Fitting a Minibinder to a VOC Domain-Containing Protein

The site on this VOC domain-containing protein poses a problem of mixed chemistry. Its strands and loops set acidic, aromatic and small polar side chains close together, and a binder must cover the greasy parts while repaying polar groups for any water they lose.

Target sequence: MNLNQLDIIVSNVPQVCADLEHILDKKADYADDGFAQFTIGSHCLMLSQNHLVPLENFQSGIIIHIEVEDVDQNYKRLNELGIKVLHGPTVTDWGTESLLVQGPAGLVLDFYRMK

Starting binder, 94 residues: NNLEAALEAVSPAGGEARSRIDGDEAEAEFEIDGYELELEARERDDGSLRVRIEAPDIGLELNINVLPSAAPDLRDVVRKRLRNHVAQLELAAQ

The two are predicted to dock like this:
């Protein structure tokens, strides 16, 4: 059993996709008007306008933790893009450096590194 | 090439599909879950694909940008989009 895909229901896939491309510094693998996906390591982050069942659009309450090589370099880049920093960069008591930023559609992204 | 990877991805193993490649363009007819689909694709200079998928019987039309690394997965993505489309038609009919 593998948890390898996360599908976020949003009303404006092209706009959320474009915002994520900037924040992740990465192009979507696949994109159309109602669906997009990003491969991040061994996992897939997907955006969907519609689904097999009726669901409300995503609002909040998810943090996506993305391990990166250089948290401070990502901080500089994201600041220059005008992305809202929610917390950090800071070193935690348990030995990580962490940077939380506001993503599109209520997503929160944590760019982190093990120290 | 990336057009060949996309055509191979949409063709079921051991199934019959009709496809053609002519330069940087391709066409195919194939089936997913009992629905007939048509594909038109063009490979861009950077290797990415512009892909149009149609299932006229159910009014599905997809206009897709696909990175070369994702071309082998195209069938699975199209199946996902097809299933979501059919589910929306069924909900609308209720």
């Amino acid at each position: 059993m593998n948890l390898n895909q996360l599908d976020i229901i949003v009303s404006n896939v092209p706009q959320v996709c474009a915002d994520l491309e900037h924040i992740l510094d990465k192009k979507a693998d696949y994109a159309d008007d109602g669906f997009a996906q990003f491969t991040i390591g061994s996992h897939c982050l997907m955006l969907s306008q519609n689904h097999l069942v009726p669901l409300e659009n995503f609002q909040s309450g998810i943090i996506i933790h993305i391990e990166v090589e250089d948290v401070d370099q990502n901080y500089k880049r994201l600041n220059e893009l005008g992305i809202k920093v929610l917390h950090g960069p800071t070193v935690t008591d348990w030995g990580t450096e962490s940077l939380l930023v506001q993503g599109p559609a209520g997503l929160v992204l944590d760019f982190y590194r093990m120290k | 090439n990336n057009l060949e990877a996309a055509l191979e991805a949409v063709s079921p193993a051991g199934g019959e599909a009709r496809s053609r490649i002519d330069g940087d363009e391709a066409e195919a007819e194939f089936e997913i879950d009992g629905y007939e689909l048509e594909l038109e694709a063009r490979e861009r200079d950077d290797g990415s694909l512009r892909v149009r998928i149609e299932a006229p019987d159910i009014g599905l039309e997809l206009n897709i940008n696909v990175l070369p690394s994702a071309a082998p997965d195209l069938r699975d993505v199209v199946r996902k989009r097809l299933r979501n489309h059919v589910a929306q038609l069924e909900l609308a009919a209720q």

Every structure here is modelled, and every effect on binding is a computed judgement of that model rather than a measurement. Each mutant is built on and compared with the reference, the best design so far. Edits are always to the binder, and target residues are marked as such.

How do tyrosine in place of Asn65 and isoleucine in place of Gln88 affect the favourability of binding?

Prediction: It drops sharply, and no reliable complex emerges. In the reference, strand residue Asn65 pairs its backbone with target Ala31, while helix residue Gln88 lies against target Asn50 and hydrogen-bonds to the target's His51 backbone. Isoleucine cannot make that side-chain bond, but either edit could be responsible.

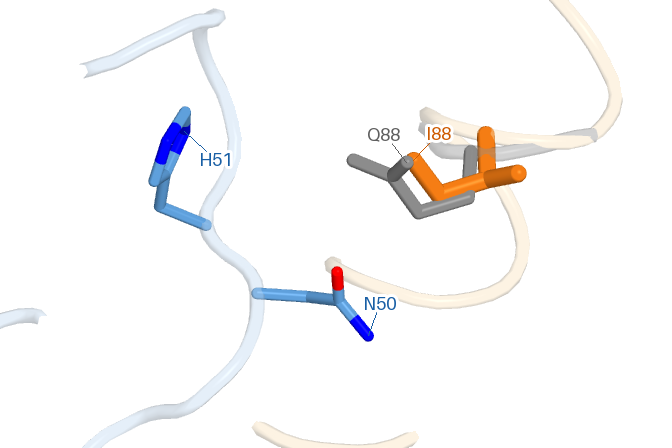
Isoleucine in place of Gln88, overlaid on the reference pose by target Asn50 and His51, with the old side chain gray, the new orange and target residues blue. In every panel, a dashed line is a polar contact in that particular model; the discussion ignores those that don't recur across predictions.

With glutamate in place of Lys80 and glutamine in place of Arg83, does the mutant retain, exceed or fall short of the reference's binding?

Prediction: It falls far short, with no dependable placement. On the helix, Lys80 forms a salt bridge with target Asp7 and rests on target Phe35, whereas Arg83 only grazes target Leu52. Repulsion between glutamate and Asp7 is plausible, though the edits are not separated.

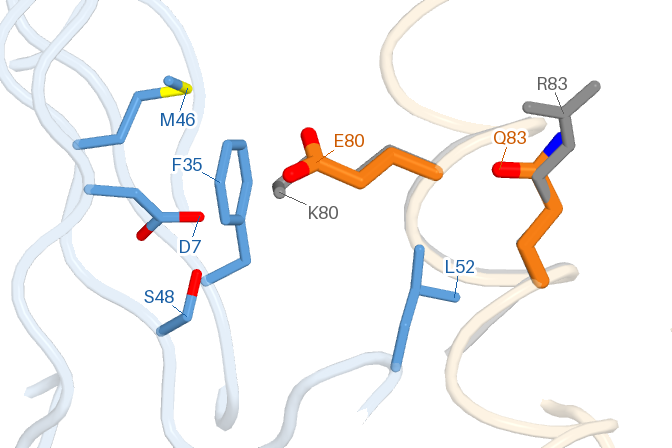
Glutamate in place of Lys80 and glutamine in place of Arg83, overlaid on the reference pose near target Asp7, Phe35 and Leu52.

Would glutamine in place of Asn84 mature affinity?

Prediction: Yes, and this mutant becomes the reference. Asn84, on the helix, hydrogen-bonds to the target's Asn50 backbone and touches target His51. Glutamine keeps the bond and adds one to target Ser48, probably because its amide reaches farther. The gain comes despite lost packing on His51 and the loss of binder Gln88's bond to that residue.

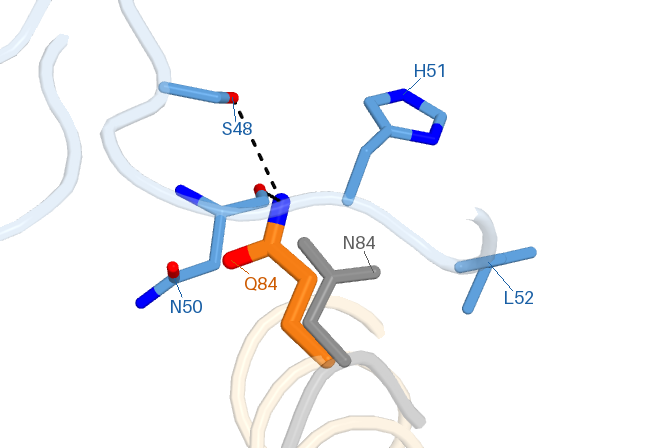
Glutamine in place of Asn84, with target Ser48, Asn50 and His51.

Would valine in place of Ala70 make the binder bind any differently?

Prediction: Yes, far more weakly, with no credible docking. Ala70 sits in a loop against target Asp29. A branched side chain may crowd that close approach or distort the loop.

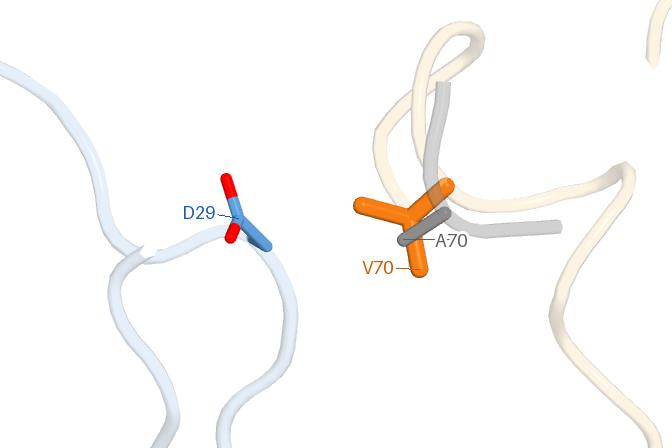
Valine in place of Ala70, beside target Asp29.

Would threonine in place of Asn63 and valine in place of Ile64 compromise the binder's hold?

Prediction: Yes, it likely loosens. Before and after, strand position 63 skims target Ala31 and Asp32, and position 64 leans on target Tyr30. Binder Gln88 even regains its bond to the target's His51 backbone, so the contacts do not explain the decline.

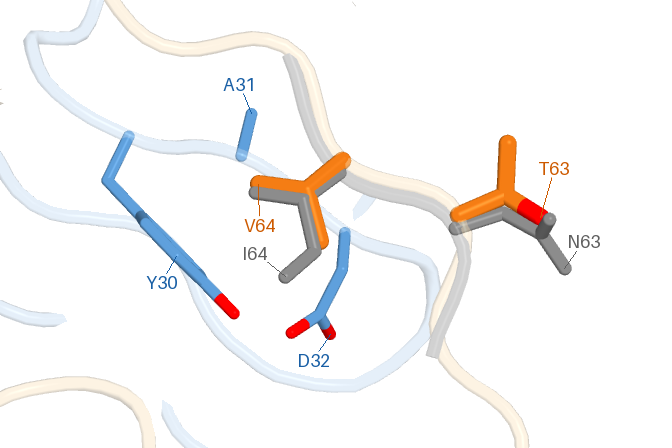
Threonine in place of Asn63 and valine in place of Ile64, with target Tyr30, Ala31 and Asp32.

What do proline in place of Lys80 and isoleucine in place of Arg81 do to the favourability of binding?

Prediction: It falls steeply, leaving no trustworthy arrangement. Arg81, next to Lys80 on the helix, pairs with target Asp32 and covers target Gly34 and Phe35. The edits remove both residues' salt bridges, and proline may also break the helix.

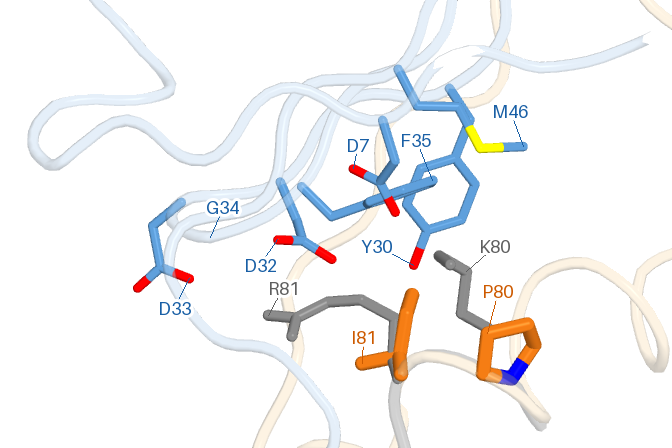
Proline in place of Lys80 and isoleucine in place of Arg81, overlaid on the reference pose near target Asp7, Asp32 and Phe35.

Do isoleucine in place of Leu62 and methionine in place of Leu74 retain, exceed or fall short of the reference's binding?

Prediction: They fall far short, and the binder's position becomes uncertain. Strand residue Leu62 brushes target Tyr30 and Asp32, and helix residue Leu74 packs against Tyr30. The contacts hardly explain such a cost for mild edits; the binder's own packing may be disturbed.

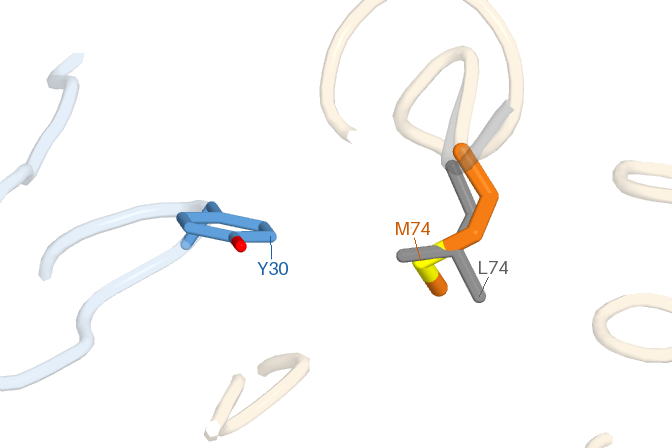
Methionine in place of Leu74, overlaid on the reference pose beside target Tyr30.

Are glutamate in place of Leu67 and tryptophan in place of Leu91 an affinity-maturing pair?

Prediction: Yes, and both carry forward. Loop position 67 gives up target Ala28 but still touches target Lys27 and Asp29, keeping its backbone bond to Asp29. Helix position 91 still lies on target Pro54. Binder Ala70 and Asp73 gain backbone hydrogen bonds involving target Tyr30, and Ala70 now packs against it. Glutamate may suit the nearby lysine, and tryptophan the proline ring, but neither can be credited alone.

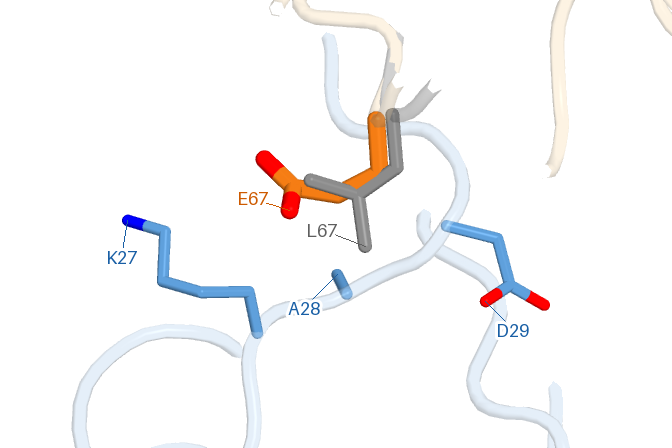
Glutamate in place of Leu67, with target Lys27, Ala28 and Asp29.

Would leucine in place of Lys80 alter how strongly the binder binds?

Prediction: Yes, it binds much more weakly, with no convincing complex. Besides its contacts with target Asp7 and Phe35, Lys80 now touches target Met46 and hydrogen-bonds to target His51. Leucine offers neither polar interaction and may fit this space poorly.

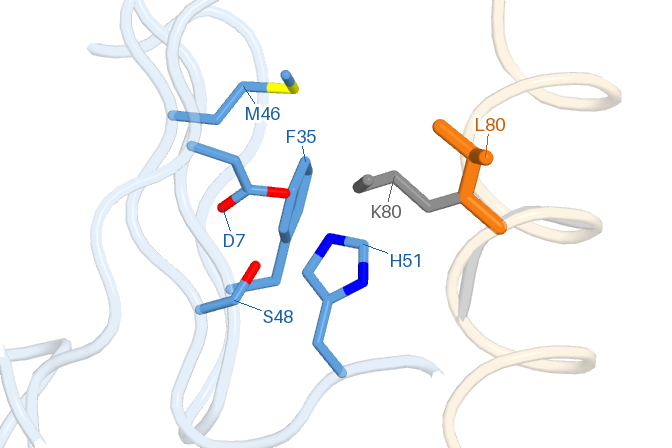
Leucine in place of Lys80, overlaid on the reference pose among target Asp7, Phe35, Met46 and His51.

Would serine in place of Asn65 and glycine in place of Asp73 compromise the hold?

Prediction: Unlikely; it probably tightens, and this is the new reference. Serine preserves the backbone pairing with target Ala31. Loop position 73 loses its bond to target Tyr30 and binder Leu74 eases off that ring, while binder Gln84 settles against target Asn50. These shifts leave the gain largely unexplained, although removing an acid near an acidic surface may help.

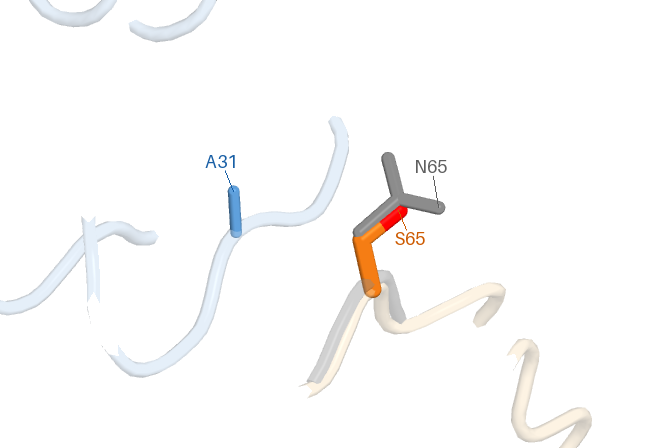
Serine in place of Asn65, beside target Ala31.

How does glutamate in place of Arg81 affect the favourability of binding?

Prediction: It goes far down, with no settled binding mode. Arg81 now forms salt bridges with both Asp32 and Asp33 of the target. Reversing its charge presumably turns that attraction into repulsion.

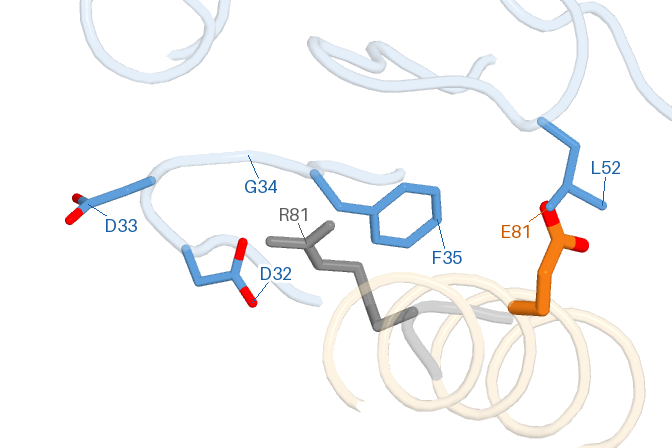
Glutamate in place of Arg81, with target Asp32, Asp33, Gly34 and Phe35.

Does phenylalanine in place of Gln88 retain, exceed or fall short of the reference's binding?

Prediction: It falls short. Glutamine rests against target Asn50, whereas phenylalanine finds no lasting contact with the target. This polar spot seems to offer a ring little.

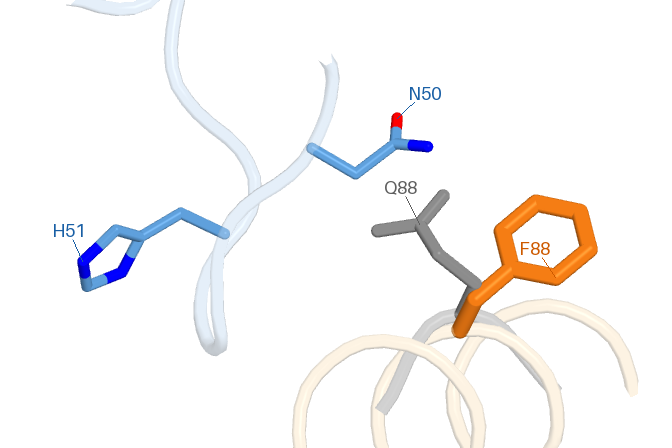
Phenylalanine in place of Gln88, near target Asn50 and His51.

Would lysine in place of Leu74 count as affinity maturation?

Prediction: No, affinity erodes badly and no reliable docking remains. Leu74 now only brushes target Tyr30, so lost contact explains little. As with the earlier methionine-bearing mutant, leucine's shape may matter for supporting the binder itself.

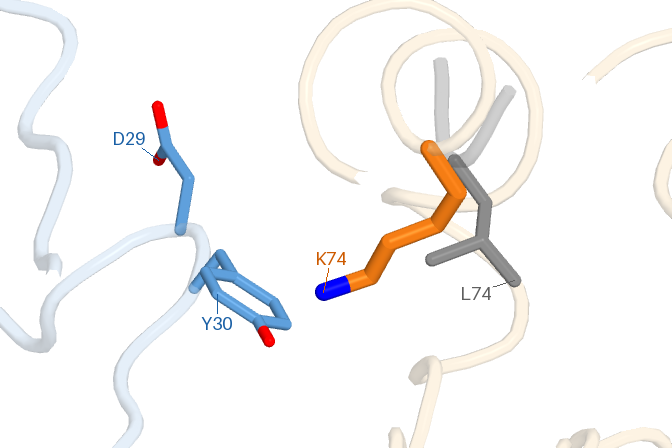
Lysine in place of Leu74, near target Asp29 and Tyr30.

Would glycine in place of Glu67 and phenylalanine in place of Arg81 change binding?

Prediction: Yes, it becomes far weaker, without a believable complex. Glycine removes the side chain beside target Lys27 and Asp29 and may slacken the loop. Phenylalanine cannot form salt bridges with target Asp32 and Asp33. Their shares of the loss are unknown.

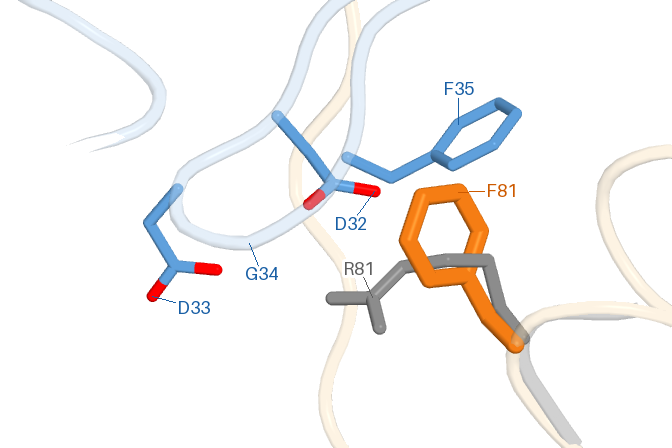
Phenylalanine in place of Arg81, overlaid on the reference pose by target Asp32, Asp33 and Phe35.

Would tryptophan in place of Lys80 compromise the hold?

Prediction: Unlikely; it stays about the same, and the reference keeps lysine. The salt bridge to target Asp7, the bond to target His51 and the contact with target Met46 disappear, as does binder Gln84's packing on target Asn50. The ring instead spreads over the target's Phe35, His51 and Leu52. Broad packing apparently compensates for the charge in a way the smaller leucine cannot.

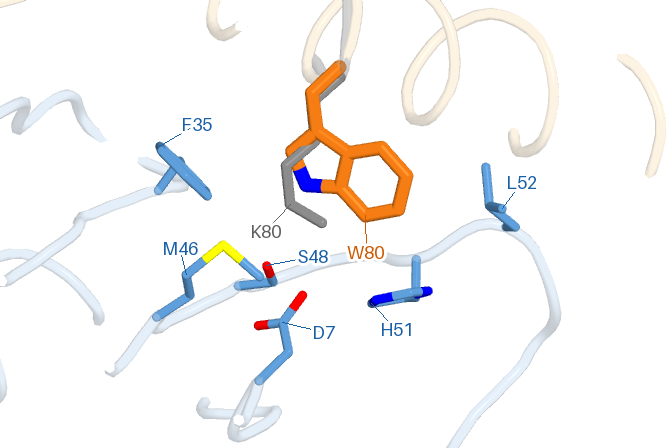
Tryptophan in place of Lys80, among target Asp7, Phe35, His51 and Leu52.

How do valine in place of Ile64 and phenylalanine in place of Gln84 affect the favourability of binding?

Prediction: It drops greatly. Phenylalanine trades hydrogen bonds with target Ser48 and Asn50 for packing on target His51 and Leu52, and binder Lys80 loses hold of target Met46 and His51. Valine, where isoleucine made only glancing contacts, packs on target Tyr30, as does binder Leu74. The lost bonds are a likely cause, though valine may contribute.

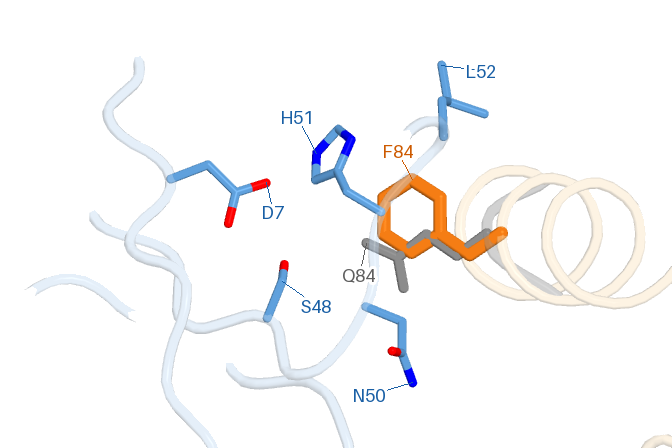
Phenylalanine in place of Gln84, with target Ser48, Asn50, His51 and Leu52.

Does leucine in place of Gln84 retain, exceed or fall short of the reference's binding?

Prediction: It falls far short. Leucine touches target Asn50 and His51 but cannot make glutamine's hydrogen bonds, and binder Lys80 again loses target Met46 and His51. This lone edit suggests that packing cannot substitute for the amide here.

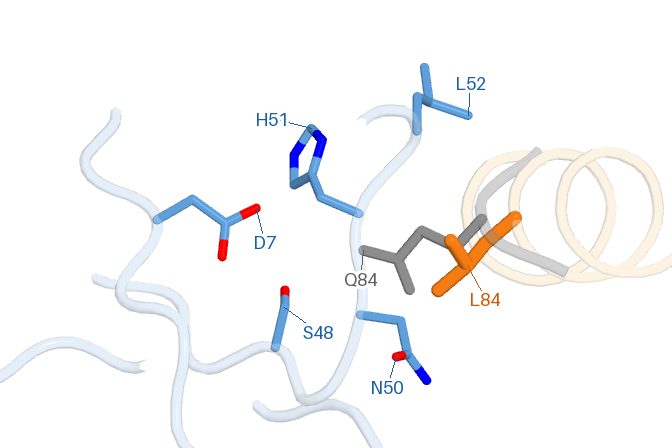
Leucine in place of Gln84, with target Ser48, Asn50 and His51.

Would valine in place of Ile64 and lysine in place of Arg81 mature affinity?

Prediction: No, they erode it severely. Lysine keeps target Asp32 and Phe35 and bonds to the target's Gly34 backbone, but misses target Asp33. Valine packs on Asp32. Binder Lys80 loses its bond to target His51, while binder Arg83 and Gln84 gain packing on target Leu52 and His51, respectively. Arginine's broader charged group may be needed to span the aspartates, but valine clouds that inference.

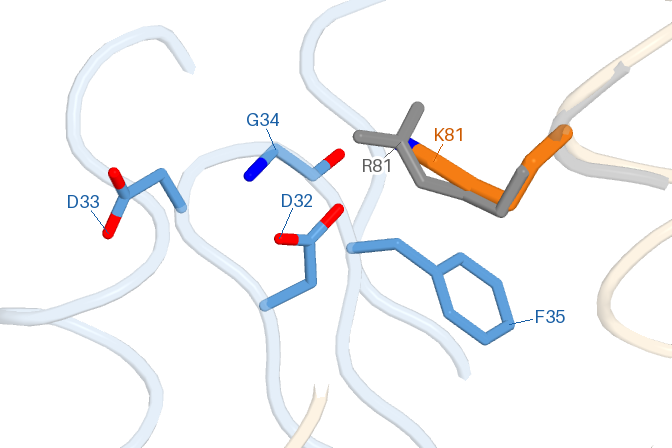
Lysine in place of Arg81, with target Asp32, Asp33, Gly34 and Phe35.

The best design overall carries Ser65, Glu67, Gly73, Gln84 and Trp91. It has a confidently modelled interface and is predicted to bind far better than the starting binder.

Final sequence: NNLEAALEAVSPAGGEARSRIDGDEAEAEFEIDGYELELEARERDDGSLRVRIEAPDIGLELNISVEPSAAPGLRDVVRKRLRQHVAQLEWAAQ

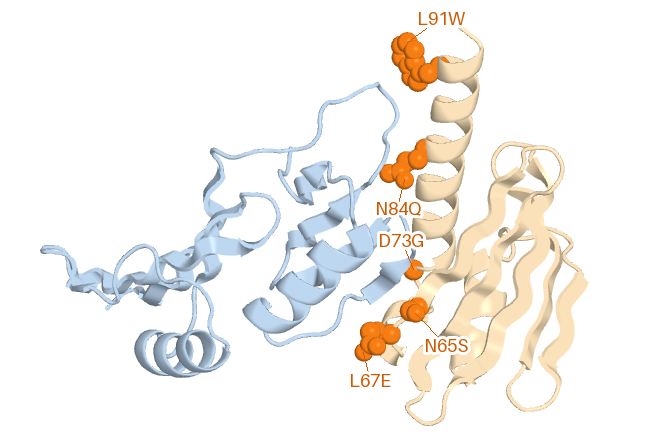
The final complex, with the target pale blue, the binder pale orange and side chains that differ from the start as orange spheres.

What, then, does this target want? Along the binder's strand and loop, the predictions favor backbone pairing from positions 65 and 67 to target Ala31 and Asp29, with a small alanine at 70. Binder Val66 and Val77 cover target Tyr30, though neither is varied here.

On the helix, they favor arginine at 81 for target Asp32 and Asp33, and glutamine at 84 for target Ser48 and Asn50. Position 80 takes either lysine, reaching target Asp7, or tryptophan, covering target Phe35, His51 and Leu52. Gln88 suits target Asn50. In the final model, Trp91 lies on target Val53 and Pro54 and bonds to the target's Leu52 backbone, although its benefit is never isolated.

The predictions argue against acids at 80 or 81, leucine at 80, greasy side chains at 84 or 88, and valine at 70. They also favor keeping Leu74 and, less certainly, Ile64, even though both scarcely touch the target in the final design.